Student: How does a binder cover a patch of greasy side chains when charged and polar groups sit right beside them? That is the problem at this mostly helical site on an anti-sigma factor antagonist from Actinoplanes.

The target is: MLPAPLWSAQVAAHDHTHTVTITGELDLHGADALRLLLIAELDTGDLSTVIADLADVTFLDSAALGALIRAYQHADDTGRQFLVRNPSRPVQRILEITGVNDILNPPADIKE

The starting minibinder, 94 residues long, is: GPTREEFERFMKKNKALEIFLDYFRENVRETIRKKGVKISPERLEELIERFLKRKYKTLRDIVEIYVPAGDYNTFYDLFSLHLREAVKFVERNA

Computed backbone of the complex, before any changes:
């Protein structure tokens, strides 16, 4: 008797970039599935970048945050790029307080 | 002046942060050594302290949020993320 997932993901590929558009509530119950999805996309051959589009993510807890961090680390370990984009205001606040936003959501025109 | 409770809370909070920051420093040192980065000990310490000065508020907030909550899985993930960034910072500036 498992409840329906509170989130969904849709993958769009364009050139060497796969954008994973995530919708709904990301919590402990979805965190492992999210992590595995992102890693599978990162492990696709002929790919350089995976973007998690968070525009429709209404809730993100600490387990989901961990999933994003682990995807980033996997990308970095394998010479790929993992980014997040478009966090809602409440999600962005969490990413900023933890220092994740500067690392995973840098401005597109990054200055050193 | 502060109450006894305020004093104890301040001292416990700052002790936990200092233990964490020392652990962070040592892990940067060890990772840099294992990677074989050519850098003097003096330059390494300068870069570590420069990184920590810039990230102090962030690391303090992480400790203050996740240690009392007992959420060591998230705390470890955040530690690992920022450690990786510190190592990159040292490599770029070695």
């Amino acid at each position: 008797m498992l409840p329906a997932p509170l989130w969904s993901a849709q993958v769009a590929a364009h050139d060497h970039t796969h954008t994973v558009t995530i919708t709904g509530e990301l919590d402990l119950h979805g965190a492992d599935a999210l992590r595995l999805l992102l890693i599978a996309e990162l492990d696709t051959g002929d790919l350089s970048t995976v973007i998690a589009d968070l525009a429709d993510v209404t809730f993100l807890d600490s387990a989901a945050l961990g999933a994003l961090i682990r995807a980033y680390q996997h990308a970095d370990d394998t010479g790929r790029q993992f980014l997040v984009r478009n966090p809602s205001r409440p999600v962005q606040r969490i990413l900023e307080i933890t220092g994740v936003n500067d690392i995973l959501n840098p401005p597109a025109d990054i200055k050193e | 002046g502060p109450t006894r409770e305020e004093f104890e809370r301040f001292m416990k909070k700052n002790k936990a942060l200092e233990i964490f920051l020392d652990y962070f420093r040592e892990n940067v040192r060890e990772t840099i050594r294992k990677k074989g980065v050519k850098i003097s000990p003096e330059r390494l310490e300068e870069l570590i302290e420069r990184f920590l000065k810039r990230k102090y508020k962030t690391l303090r907030d992480i400790v203050e949020i996740y240690v009392p909550a007992g959420d060591y899985n998230t705390f470890y993930d955040l530690f690992s993320l920022h450690l990786r960034e510190a190592v990159k910072f040292v490599e770029r500036n070695a």

Tutor: Burying nonpolar surface generally helps, but polar groups that lose their water need new partners. All the structures and binding effects we discuss are computed, not measured.

Student: What happens with L78K and H82K, both in the binder's helix 4?

Tutor: The pair is a large predicted loss. In the parent, our best design so far, L78 rests against target I69 and T98, while H82 hydrogen-bonds to the backbone of target T98 and touches G99. The mutant has no reliable binding pose, plausibly because the lysines bring charge to a patch that cannot compensate for it.

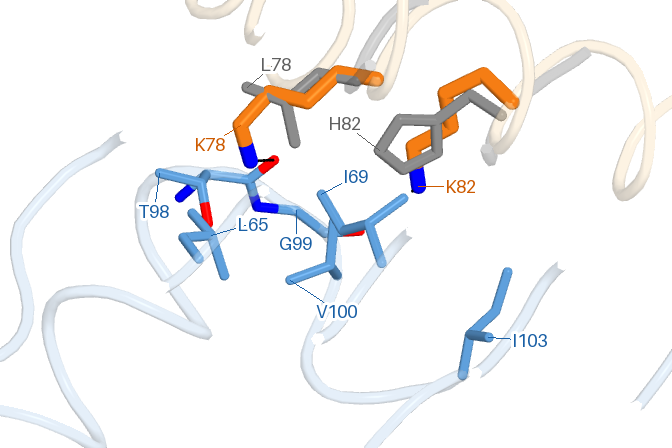
Binder mutations L78K and H82K near target I69, T98 and G99, with old side chains gray, new ones orange and target residues blue. In every panel, a dashed line is a polar contact in that particular model; the text follows the consensus of the predictions, so the two can differ.

Student: And L78I with R84F, along the same helix?

Tutor: Predicted binding is much weaker. I78 keeps target T98 but trades I69 for L65. The parent's R84 forms salt bridges with target D76 and D77, whereas F84 simply lies against target Y72 and D76. Losing that charge pairing is a likely cost, though the mutations aren't separated.

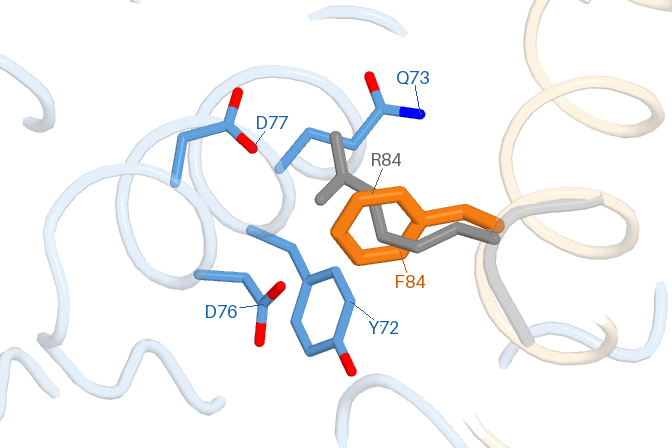
Binder mutation R84F beside target Y72, Q73, D76 and D77.

Student: What about D22N, in helix 2?

Tutor: It is computed to be favorable, and this mutant becomes the parent. Neither aspartate nor asparagine makes lasting contact with the target. A negative charge disappears, but the contacts don't explain the gain.

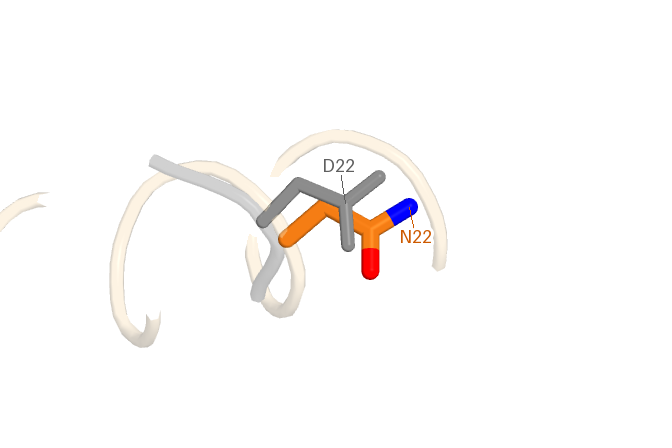
Binder mutation D22N, with no target residue close enough to draw.

Student: How does L78P fare?

Tutor: It scores far below the parent. Leucine's fit against target I69 and T98 gives way to a complex with no dependable pose. Proline lacks the backbone NH that a helix needs, so it may distort helix 4.

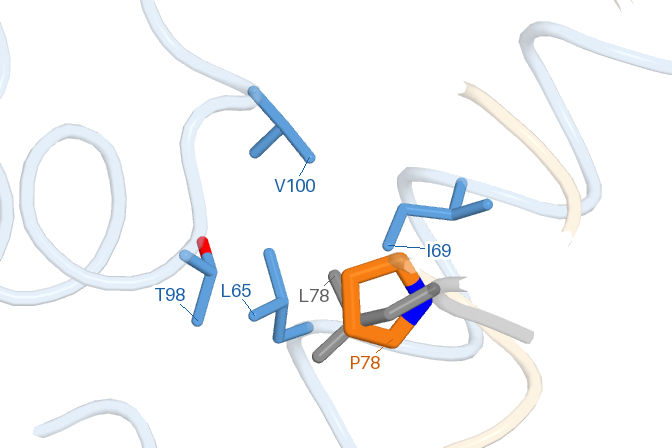
Binder mutation L78P near target L65, I69, T98 and V100.

Student: Suppose helix 4 takes D77F and R84H.

Tutor: That is computed to be strongly unfavorable. Binder D77 touches target I69 and forms a salt bridge with R70; F77 lies against target G66 and R70 without that bridge. H84 hydrogen-bonds to target D76 but loses arginine's salt bridges. Binder S80 gains hydrogen bonding to target Q73, while binder D71 and T74 let go of target S62. The cost could come from either mutation or both.

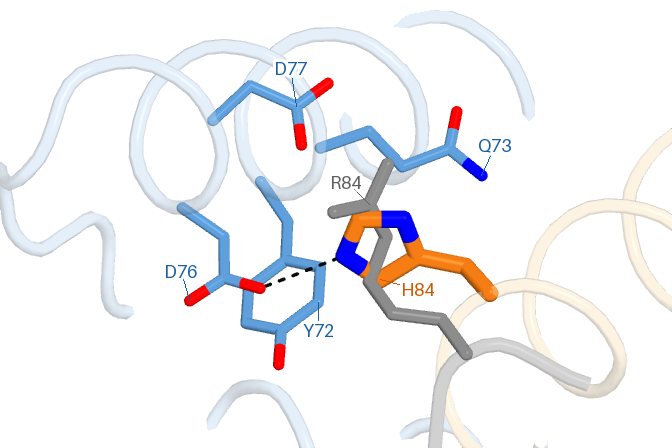
Binder mutation R84H with target Y72, Q73, D76 and D77.

Student: And if R84H comes with E85F instead?

Tutor: Again the predicted loss is large. H84 offers target D76 a hydrogen bond in place of the salt bridges. F85 keeps glutamate's contact with target I103 but cannot hydrogen-bond to target Y72, and binder K88 loses its bond to that tyrosine too. Histidine, shorter and mostly neutral, is probably a poor substitute for arginine here.

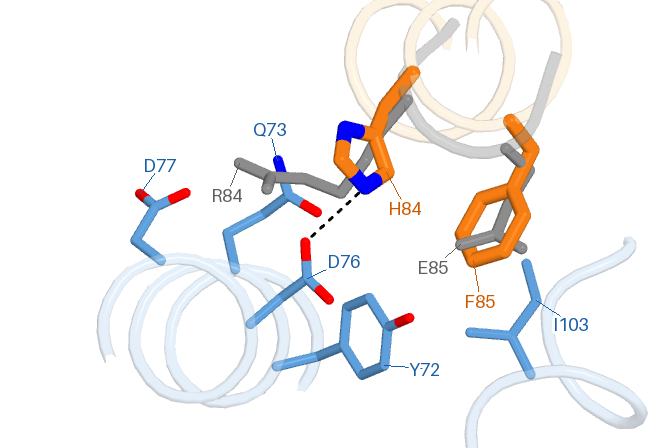
Binder mutations R84H and E85F near target Y72, D76, D77 and I103.

Student: What does Y66R do in helix 3?

Tutor: It makes predicted binding much weaker. Y66 leans on target T98, while R66 finds no stable partner. The ring may shield that surface, or support the binder's own fold, in a way a flexible cation cannot.

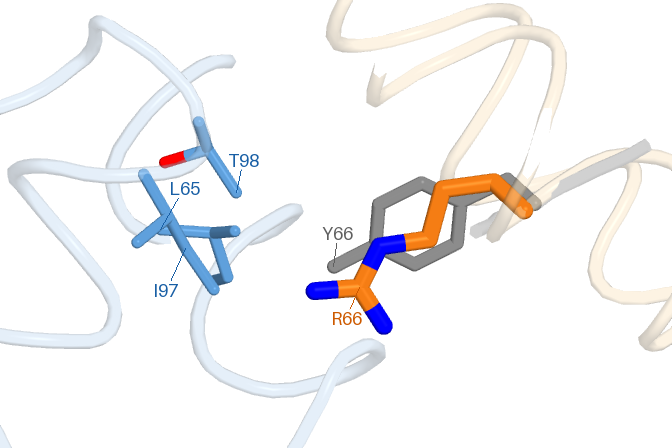
Binder mutation Y66R near target L65, I97 and T98.

Student: How about L78W?

Tutor: This mutant scores far below the parent. Leucine fits against target I69 and T98, but with tryptophan the binder cannot be placed with confidence. I infer that being hydrophobic isn't enough, and that the ring is too bulky.

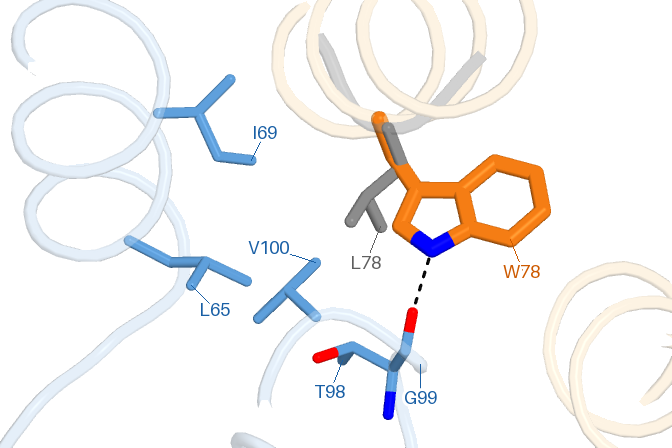
Binder mutation L78W among target L65, I69, T98 and V100.

Student: What of I62L in helix 3, together with L78R?

Tutor: They are computed to be highly unfavorable. Both original residues touch target T98, and L78 also reaches I69. Neither replacement holds a contact, and the binder sits in a different pose. Charge at position 78 is a reasonable suspect, although I62L may contribute.

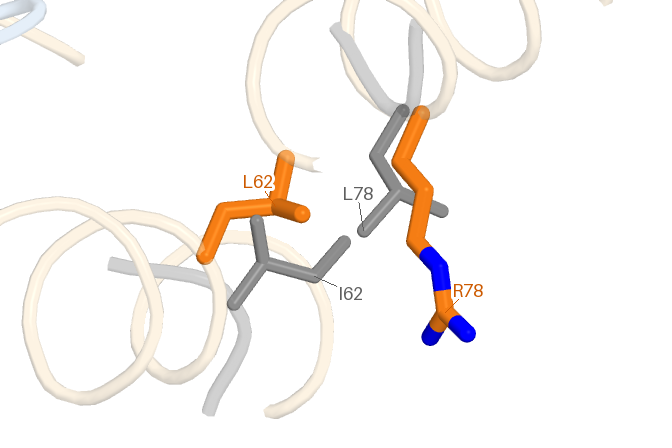
Binder mutations L78R and I62L, with the old binder laid onto the new pose and no target residue close enough to draw.

Student: And D71T, in the loop before helix 4, with R84K?

Tutor: A large predicted loss follows. D71 hydrogen-bonds to target S62, which T71 only grazes. K84 preserves the salt bridges to target D76 and D77 but not arginine's packing against Q73 and D76. Binder E85 and K88 also lose their hydrogen bonds to target Y72. Keeping the positive charge is not enough in this pair.

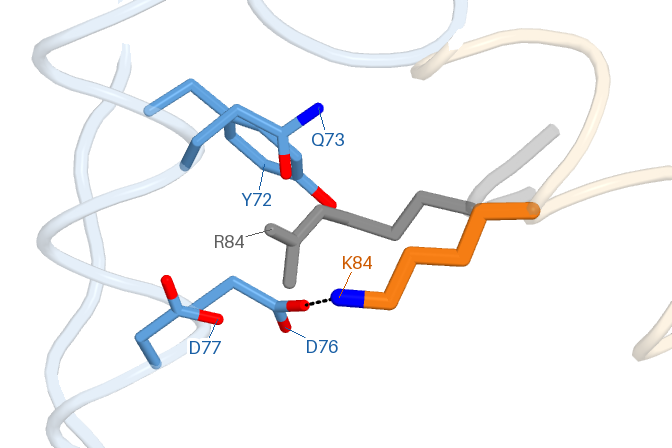
Binder mutation R84K beside target Y72, Q73, D76 and D77.

Student: What happens with M11L in helix 1 and E85Q in helix 4?

Tutor: Predicted binding is stronger, and both join D22N in the parent. Position 11 has no persistent target contact before or after. Q85, like glutamate, hydrogen-bonds to target Y72 and touches I103, though binder K88 loses its bond to Y72. A neutral amide may be easier to bury beside isoleucine, but M11L could also be responsible.

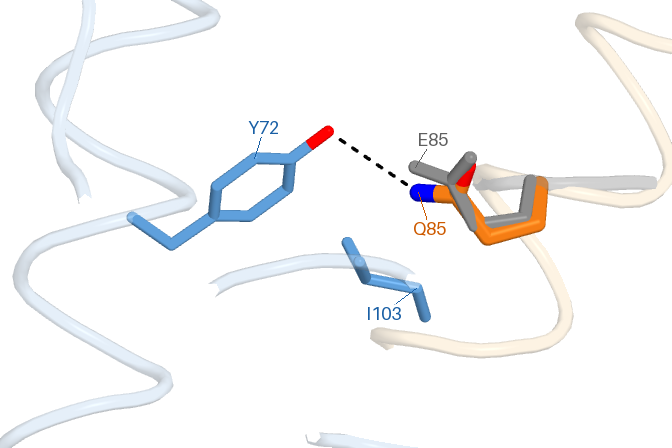
Binder mutation E85Q with target Y72 and I103.

Student: How do T74G and L78V do, both in helix 4?

Tutor: They score about level with the parent and aren't kept. T74 rests on target S62, which glycine hardly reaches. V78 holds target T98 but loses I69, while binder D77 picks up target G66. A smaller aliphatic residue thus seems tolerable at 78, at least in this combination.

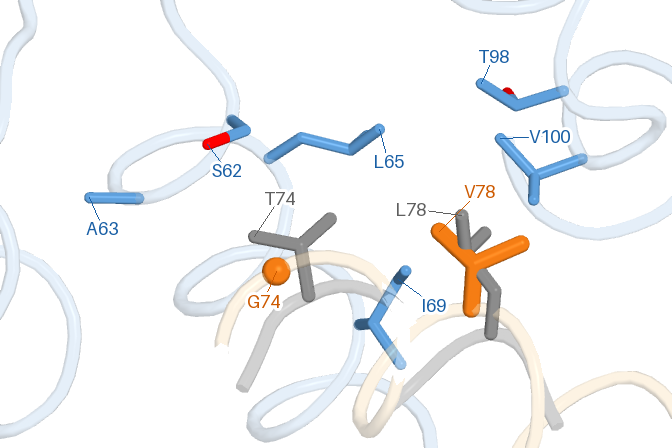
Binder mutations L78V and T74G near target S62, I69 and T98.

Student: What about A16D, in a loop, with D61T in helix 3?

Tutor: That is a predicted gain, and the parent takes both. Position 16 has no regular target contact either way. D61 only brushes target I97, whereas T61 settles against it. Binder T58 gains contact with target T98 as binder Y66 loses it, and binder D77 reaches target G66. Threonine's methyl plausibly suits isoleucine better than a carboxylate does, but neither mutation is tested alone.

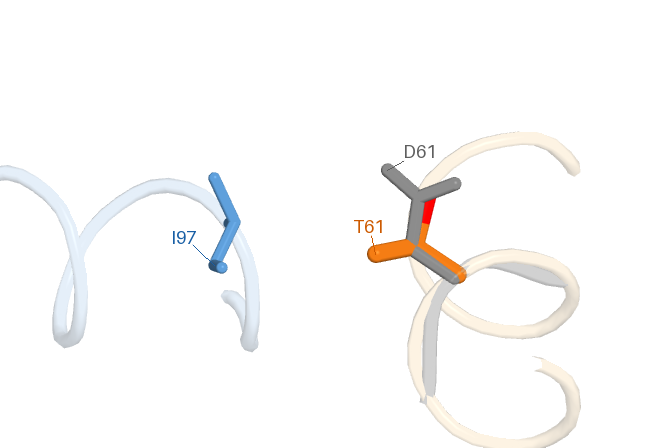
Binder mutation D61T beside target I97.

Student: And K55L, in helix 3?

Tutor: Predicted binding is essentially unchanged, so the parent stays. K55 skims target G99 and D102, and L55 makes no lasting contact, which suggests a peripheral position.

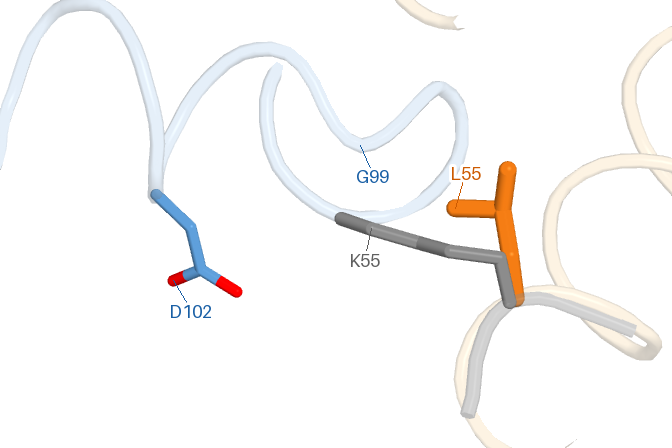
Binder mutation K55L near target G99 and D102.

Student: What if the binder takes D77Y and L78D?

Tutor: The mutant scores far below the parent. Y77 keeps contact with target I69 and R70, adds a hydrogen bond to R70 and loses G66. D78 touches target I69 but gives up T98, as does binder T58. Burying a carboxylate in leucine's place is probably costly, though the tyrosine may share the blame.

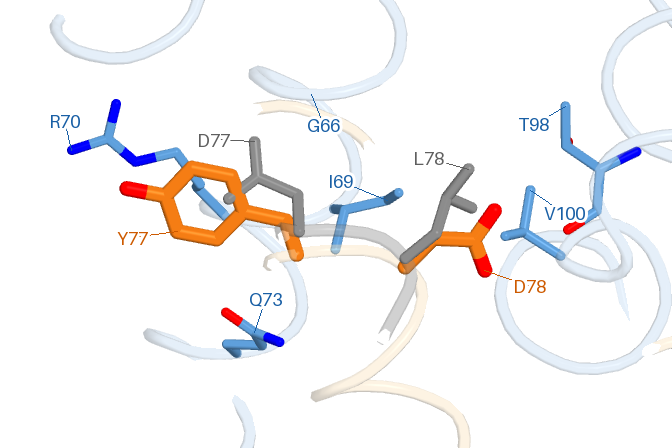
Binder mutations D77Y and L78D near target G66, I69, R70 and T98.

Student: How does K55L fare alongside H82T?

Tutor: Together they are computed to be very unfavorable. L55 again has no stable contact, and T82 loses histidine's hydrogen bond to the target T98 backbone and its contact with G99. Binder T58 and T61 also disengage, although binder Y66 regains target T98. Since K55L alone is neutral, H82T is the likely cause, perhaps because threonine is too short to reach.

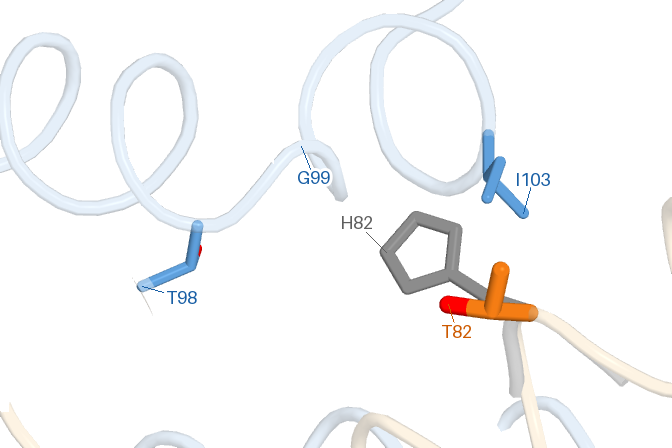
Binder mutation H82T with target T98, G99 and I103.

Student: And S80D with R84Y, in helix 4?

Tutor: Predicted binding is far weaker. Position 80 just grazes target Q73 either way. Y84 lies against target Y72 and hydrogen-bonds to D76, but the salt bridges vanish, and binder D77 loses target R70. Removing a cation while adding an anion probably suits this acidic stretch poorly.

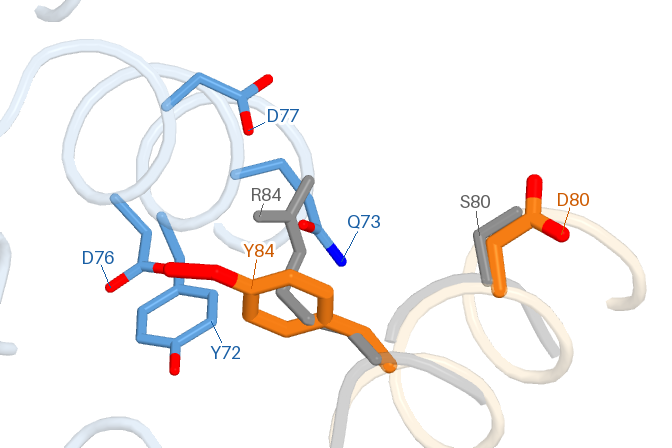
Binder mutations R84Y and S80D near target Y72, Q73, D76 and D77.

Student: Which design comes out best overall?

Tutor: The one carrying M11L, A16D, D22N, D61T and E85Q. It scores far above the start, and its interface is predicted with confidence.

Its sequence is: GPTREEFERFLKKNKDLEIFLNYFRENVRETIRKKGVKISPERLEELIERFLKRKYKTLRTIVEIYVPAGDYNTFYDLFSLHLRQAVKFVERNA

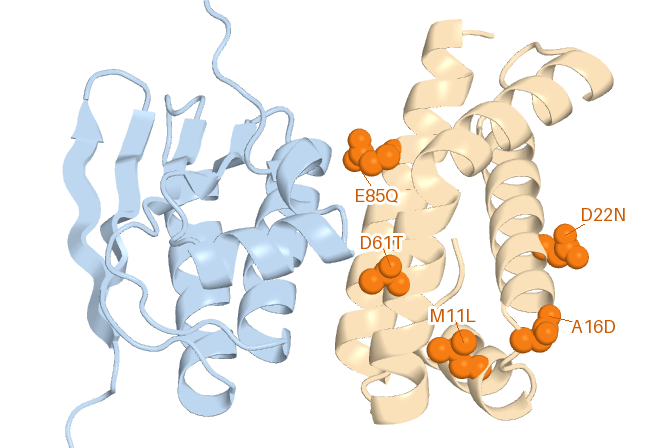
The final complex, with the target pale blue, the binder pale orange and side chains that differ from the start as orange spheres.

Student: So what does this target want from a binder?

Tutor: The predictions favor a helix with a compact nonpolar center and polar partners around it. Binder L78 covers target I69 and T98, and binder L81, never mutated here, meets target I69, Y72, V100 and I103. Around them, the favored binder residues are histidine at 82 for the target T98 backbone, arginine at 84 for target D76 and D77, and glutamine at 85 for target Y72. Binder T58, T61 and I62 cover target I97 and T98, while binder D71 and T74 engage target S62.

The predictions argue against charge, proline or a bulky ring at binder position 78, threonine at 82 and arginine at 66. They also disfavor aromatics at binder position 77 and every replacement tried for R84, though that evidence, like the case for T61 and Q85 and against charge at 78, comes only from paired mutations.